# Designing a minibinder against SoxR

SoxR is a redox-sensitive transcriptional activator, here from Mycobacteriaceae. The site is a helical surface with a hydrophobic patch bordered by arginines. Every structure and effect described here comes from computer prediction, not from measurement.

Target sequence: MDTHELTPGEMAHRSGVAVSALHFYEREGLIHSRRTSGNQRRYARETLRRVAFIRMSQRLGIPLARIREALATLPTDRVPTSKDWAKLSAGWRQDLDDRILHLQRLRDNLTGCIGCGCLSLKTCLLTNPGDVLAEQGPGASRL

Starting binder, 68 residues: RSVMDLFFELMDAIDNGLTDIEEFKKFAAKKMKEYGLDTSSDIAKEIIKQLEILMKNDLIDEIEALNQ

Structure prediction before any mutation:
Amino acid sequence: MDTHELTPGEMAHRSGVAVSALHFYEREGLIHSRRTSGNQRRYARETLRRVAFIRMSQRLGIPLARIREALATLPTDRVPTSKDWAKLSAGWRQDLDDRILHLQRLRDNLTGCIGCGCLSLKTCLLTNPGDVLAEQGPGASRL
Amino acid sequence: RSVMDLFFELMDAIDNGLTDIEEFKKFAAKKMKEYGLDTSSDIAKEIIKQLEILMKNDLIDEIEALNQ
Repeated sequence: MDTHELTPGEMAHRSGVAVSALHFYEREGLIHSRRTSGNQRRYARETLRRVAFIRMSQRLGIPLARIREALATLPTDRVPTSKDWAKLSAGWRQDLDDRILHLQRLRDNLTGCIGCGCLSLKTCLLTNPGDVLAEQGPGASRL
Repeated sequence: RSVMDLFFELMDAIDNGLTDIEEFKKFAAKKMKEYGLDTSSDIAKEIIKQLEILMKNDLIDEIEALNQ
């Protein structure tokens, strides 16, 4: 109630997204509002961080359903801490790593890039050589 | 180390007192290099954008609290 609630205009201004985006997120169950007696939406202050998380997750290509599931795990009886937020993407990290490995393996089958044992987020697939690098020197094999 | 790990690490730094935007940008650039993230990428720009928004909102809240 009090000073920690935002109107749709305030939410849009402070979050950097349009009011239409806020309505969309609400329709998708990603954020919540209450209605005043005049049927006006009010958003809790913590919704600002929810929007930031949603935007980052969408940039990464995470499906809305997965984002909704993650947000649903946040505590409802207290203000979420940074540790609470960090837990939301734990399974996503593994899912993303698995997807990256699968995509790398698919492209390796096309290029013959094998034996890249890097565990880093750097991808040898995104090195942007205009020409063939040493990785292709031995002649391509499967995988 | 994932992009979301980076995002939350930077968010945690903000929560623990990294409130100056220029210091934040320097720290973020350093961490992006450690994670192997291209600082000119759309993802890197989105991280900076969303965390700057959060920092500015925390400052607004802090100022309002001091005025009470």

The binder meets the site with helices 1 and 3. Each mutant is built from and compared with the reference, the best design so far, which is initially the starting binder.

## E46->H/Q50->L/L54->Q

In helix 3, E46 lies against target M56 and forms a salt bridge with R59. Q50 contacts target A52, R55 and M56, while L54 contacts R49 and A52. Does E46->H/Q50->L/L54->Q bring about stronger predicted binding than the starting binder's?

Prediction: Yes, stronger binding results, and this mutant becomes the reference. H46 retains contact with target M56 and R59, trading the salt bridge for a hydrogen bond to the R55 backbone. L50 rests on R55 and M56, Q54 only grazes R49, and binder N57 loses its backbone hydrogen bond to target R45. Leucine plausibly suits the methionine and the arginine's hydrocarbon stem, but no substitution can be credited individually.

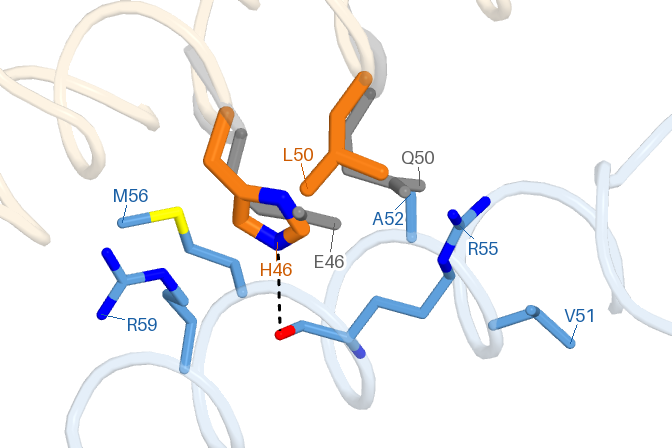
E46->H and Q50->L near target A52, R55, M56 and R59, with old side chains gray, new ones orange and target residues blue. Only one of the repeated predictions is pictured each time, with dashes for its possible hydrogen bonds; some don't hold up in repeat predictions, and the text doesn't count them.

## I47->M/Q54->L

Also in helix 3, I47 touches target M56, and Q54 grazes R49. Can I47->M/Q54->L out-bind the reference in the model?

Prediction: No, it falls short, and the reference stands. M47 still touches target M56, and L54 reaches L48, R49 and A52. Binder M11 shifts from target R49 to W85, and binder D58 gains a salt bridge with R49. These contacts do not explain the decline.

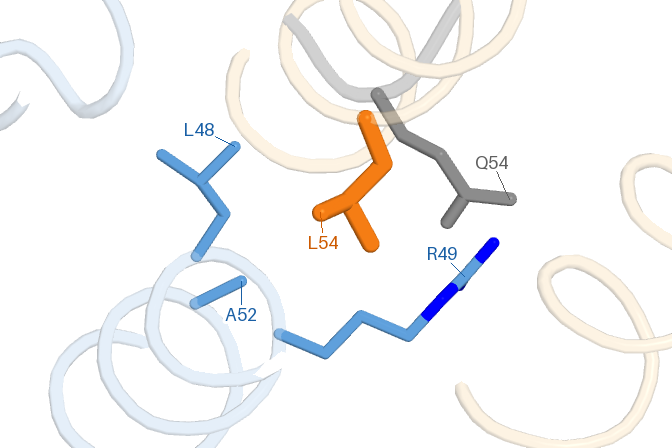
Q54->L beside target L48, R49 and A52.

## F7->D/I43->W/H46->D

F7 in helix 1 contacts target M56. In helix 3, I43 and H46 both contact M56 and R59, with I43 also reaching L60 and H46 bonding to the R55 backbone. Suppose someone swaps in F7->D/I43->W/H46->D. Is that a predicted upgrade?

Prediction: No, a large downgrade, with no reliable binding arrangement. The reference stays. Two charges beside target M56 probably cost hydration energy, and tryptophan may crowd the patch, though the effects cannot be separated.

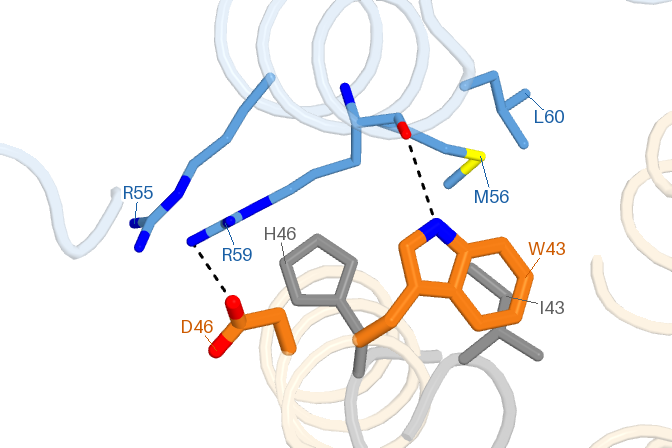
I43->W and H46->D near target R55, M56, R59 and L60.

## D12->E

D12 in helix 1 hydrogen-bonds to target S82. Does D12->E gain or lose predicted affinity relative to the reference?

Prediction: It loses a great deal and is dropped. E12 hardly meets target S82, although binder D5 gains a salt bridge with target R93. Glutamate keeps the charge but adds a carbon, which may misplace the hydrogen-bonding group in this background.

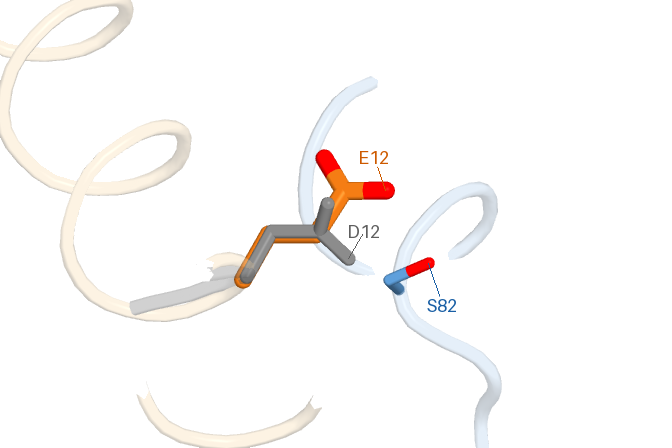
D12->E beside target S82.

## F8->P/D12->N/D15->S

Along helix 1, F8 nestles against target F53, W85 and A86, D12 bonds to S82, and D15 pairs with R49. Is the F8->P/D12->N/D15->S version expected to be a better binder than the reference?

Prediction: No, it is a far poorer binder and is discarded. The model cannot place it with confidence. Proline removes an aromatic ring and may distort the helix, while serine cannot form a salt bridge; any of the substitutions could contribute.

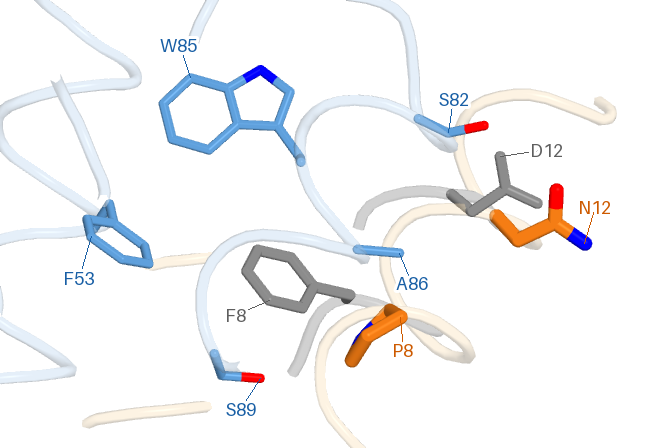
F8->P and D12->N overlaid on the reference pose, near target F53, S82, W85 and A86.

## N57->S

N57 in helix 3 hydrogen-bonds to both the backbone and side chain of target R14, and lies against R14 and L48. Does N57->S strengthen predicted binding?

Prediction: No, binding weakens sharply, no dependable complex emerges, and the reference stays. Asparagine's amide can donate and accept hydrogen bonds across this gap; serine is probably too short to replace it.

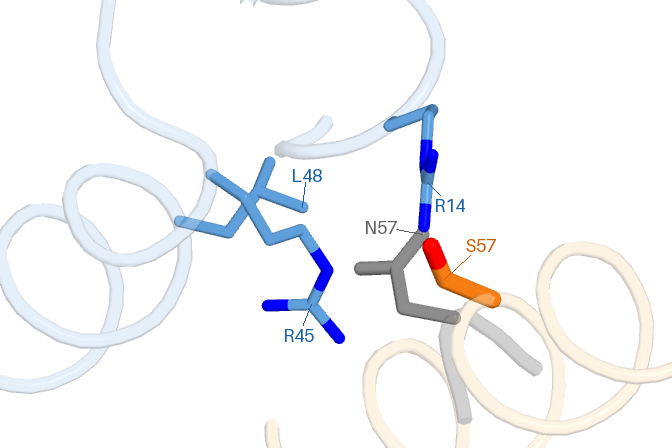
N57->S overlaid on the reference pose, near target R14, R45 and L48.

## V3->P/D12->E

V3, at the start of helix 1, touches target L60, and D12 bonds to S82. Can V3->P/D12->E out-bind the reference in the model?

Prediction: Yes, it can, and both substitutions enter the new reference. P3 retains target L60, E12 makes no consistent contact, and binder M4 gains target S57. Since D12->E alone fares badly, proline appears to make the difference, at least in this pairing. Often tolerated in a helix's first turn, it may steady this end of the binder.

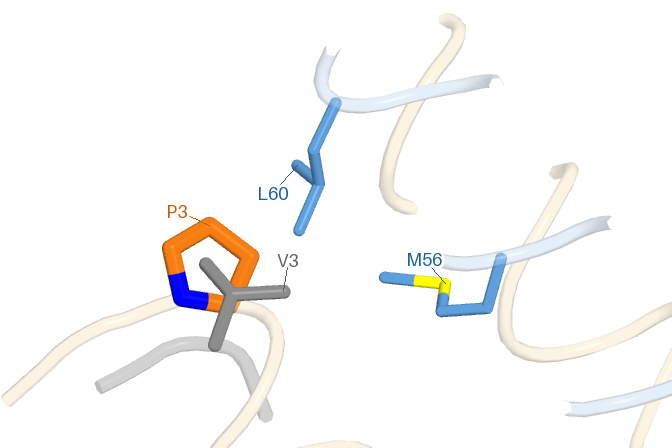
V3->P near target M56 and L60.

## L50->I/D61->S

In helix 3, L50 rests on target R55 and M56, while D61 forms salt bridges with R14 and R45. Suppose L50->I/D61->S is introduced. Is that a predicted upgrade?

Prediction: No, a large downgrade that leaves the binder's placement uncertain, so the reference is kept. Serine gives up the charge that attracts both arginines, and isoleucine branches nearer the backbone, possibly fitting less well. Either could be responsible.

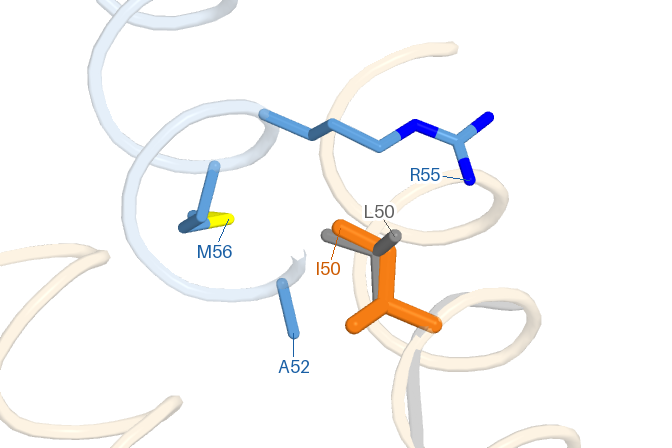
L50->I overlaid on the reference pose, near target A52, R55 and M56.

## D58->Y

D58 in helix 3 forms a salt bridge with target R45. Does D58->Y gain or lose predicted affinity?

Prediction: It loses much affinity and is not kept. Y58 finds no lasting partner, although binder I53 gains contact with target S15. This arginine-rich edge likely favors a carboxylate over a neutral ring.

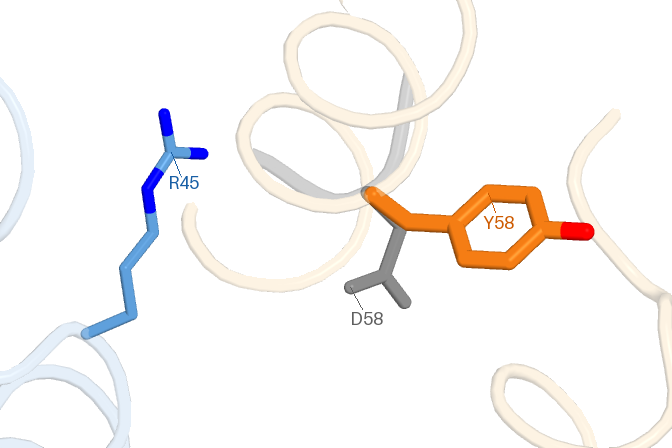
D58->Y beside target R45.

## H46->K/Q54->L

In helix 3, H46 bonds to the target R55 backbone and contacts M56 and R59; Q54 brushes R49. Is the H46->K/Q54->L version expected to be the better binder?

Prediction: No, it is much poorer, with no trustworthy docked structure, and the reference stands. Lysine puts positive charge near two target arginines, which may repel it. Q54->L also appears in an earlier weaker mutant, so lysine cannot take all the blame.

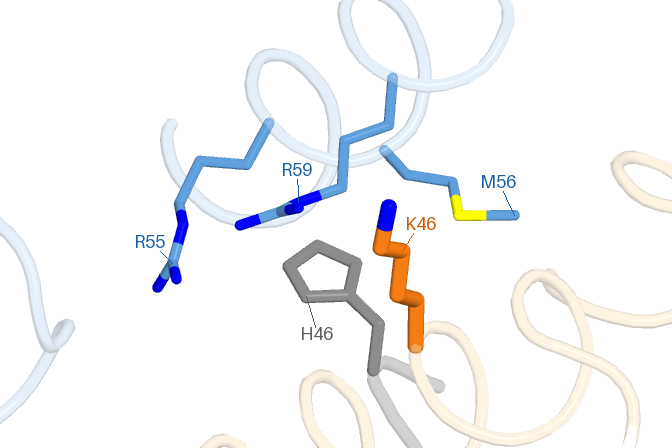
H46->K near target R55, M56 and R59.

## F7->Y

F7 in helix 1 now lies against target A52 and M56. Does F7->Y bring about stronger predicted binding?

Prediction: No, binding weakens greatly, the model settles on no convincing complex, and F7 stays. Tyrosine adds only a hydroxyl, but this nonpolar spot may offer it neither room nor a hydrogen-bond partner.

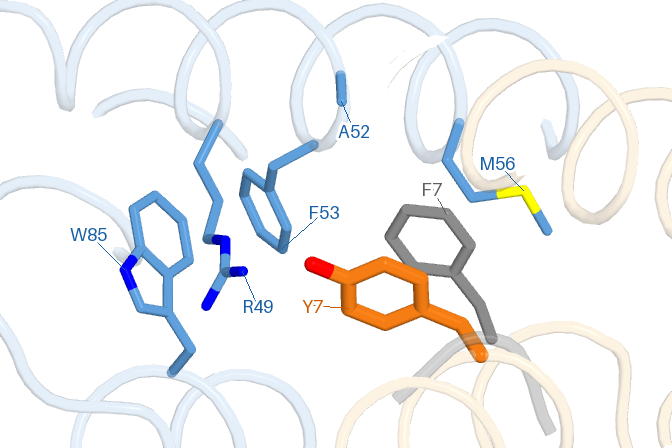
F7->Y overlaid on the reference pose, near target A52, F53 and M56.

## F8->Y/Q54->L

F8 in helix 1 contacts target F53, W85 and A86, and Q54 in helix 3 skims R49. Can F8->Y/Q54->L out-bind the reference in the model?

Prediction: No, it falls far short and is set aside, again without a reliable placement. A hydroxyl may fit poorly among these nonpolar target residues, but Q54->L confounds the comparison.

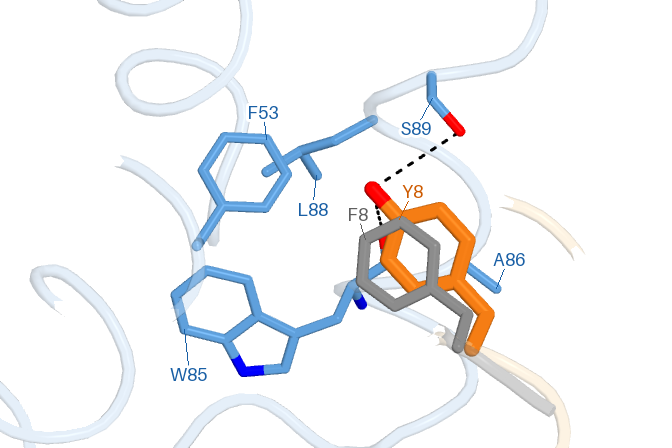
F8->Y near target F53, W85 and A86.

## L66->E

L66, near the end of helix 3, has no consistent contact with the target. Suppose someone swaps in L66->E. Is that a predicted upgrade?

Prediction: Yes, an upgrade, and it becomes the reference. E66 has no consistent contact either, so contacts do not explain the gain. Extra negative charge may complement the arginine-rich site from a distance.

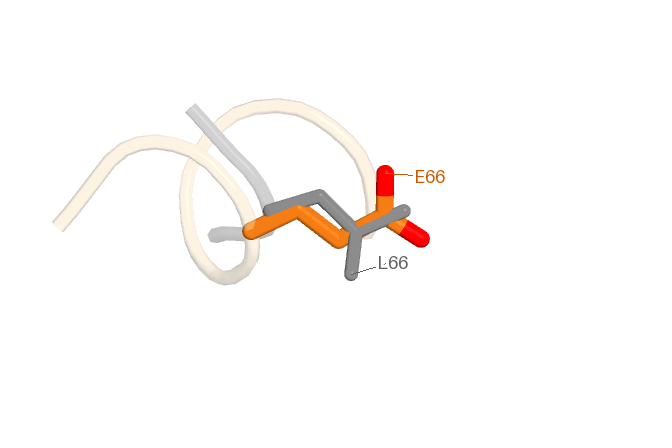
L66->E, with no target residue close enough to draw.

## N57->S with E66 present

Binder N57 still hydrogen-bonds to target R14 and contacts L48. In this background, does N57->S gain or lose predicted affinity?

Prediction: It loses heavily again, and N57 is retained. S57 only skims target R14, R45 and L48, and a new salt bridge between binder D5 and target R93 does not compensate. This supports the inference that the hydrogen bonds to R14 matter.

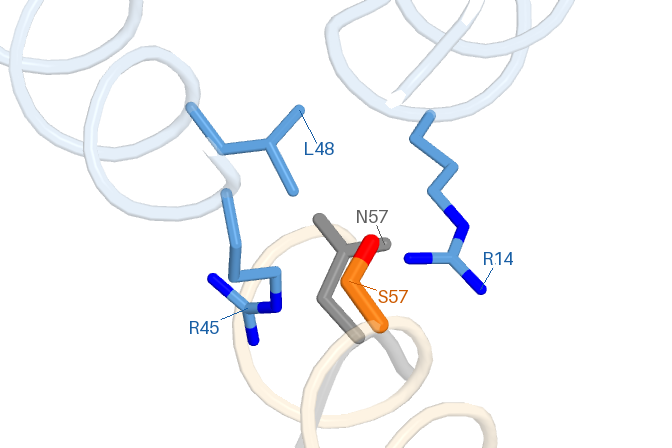
N57->S near target R14, R45 and L48.

## K56->R/N57->S/E62->K

In helix 3, K56 and E62 make no regular target contact, while N57 bonds to target R14. Is the K56->R/N57->S/E62->K version expected to be the better binder?

Prediction: No, it is far poorer, and the reference holds. S57 touches target R14 without the hydrogen bonds, while R56 and K62 remain unengaged. Binder E64 gains a salt bridge with target R14, and binder M4 loses target W92. N57->S is damaging enough alone to account for this, leaving the other effects unknown.

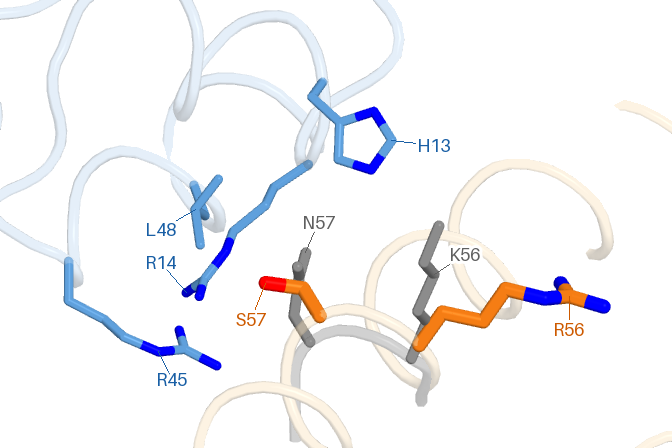
K56->R and N57->S near target H13, R14, R45 and L48.

## D5->L

D5 in helix 1 only brushes target S89. Does D5->L strengthen predicted binding?

Prediction: No, binding weakens substantially, and D5 stays. L5 likewise brushes target S89, and binder F7 loses target A52. These small shifts hardly explain the drop; losing a negative charge that sometimes pairs with target R93 may contribute.

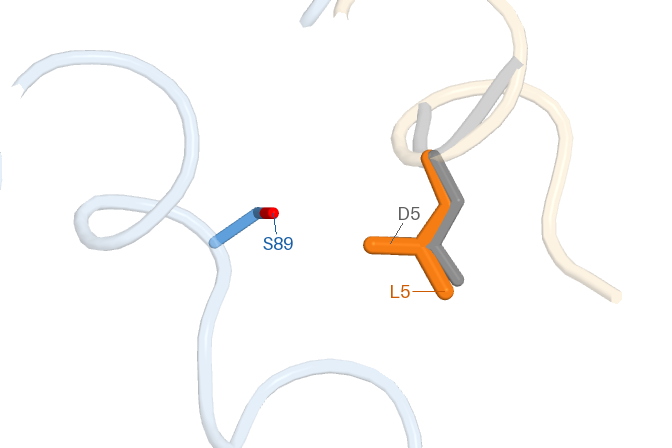
D5->L beside target S89.

## The final design

The best design overall is the L66->E reference, carrying V3->P/D12->E/E46->H/Q50->L/L54->Q/L66->E. It is predicted to bind far better than the starting binder, with a confidently modelled interface.

Final sequence: RSPMDLFFELMEAIDNGLTDIEEFKKFAAKKMKEYGLDTSSDIAKHIIKLLEIQMKNDLIDEIEAENQ

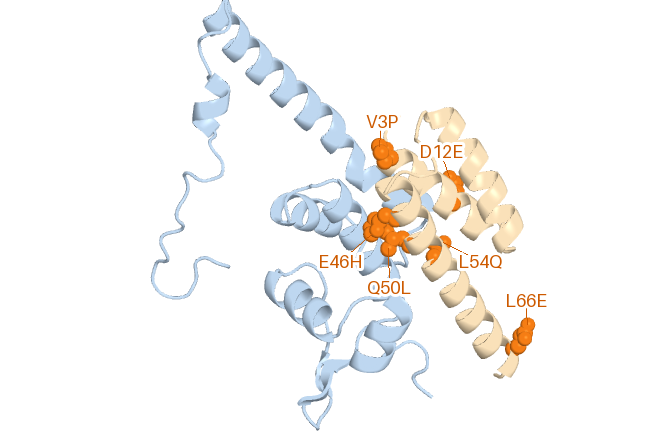
The final complex, with the target pale blue, the binder pale orange and side chains that differ from the start as orange spheres.

## What SoxR wants from a binder

The predictions favor nonpolar side chains over target A52, F53, M56, L60, W85 and W92. Binder P3, M4, F7, F8, I43, I47 and L50 cover this patch, with H46 bonding to the target R55 backbone beside it. Position 7 prefers phenylalanine to tyrosine, and position 8 may too.

Around the patch, the predictions favor asparagine at binder position 57 to hydrogen-bond with target R14, and acids facing the arginines. Binder D58 pairs with target R45, D61 with R14 and R45, D15 with R49, and D42 with R59. Of these acids, only D58 is tested alone. D5 and E66 are also favored over leucine despite little direct contact.

The modelled results argue against shortening binder N57, removing these acids, or adding polar groups to the binder's aromatic core contacts. Mutants with lysine at 46, proline at 8 or leucine restored at 54 also fare worse, though always alongside other substitutions. Background matters too: E12 is unfavorable alone, yet succeeds in the model together with P3.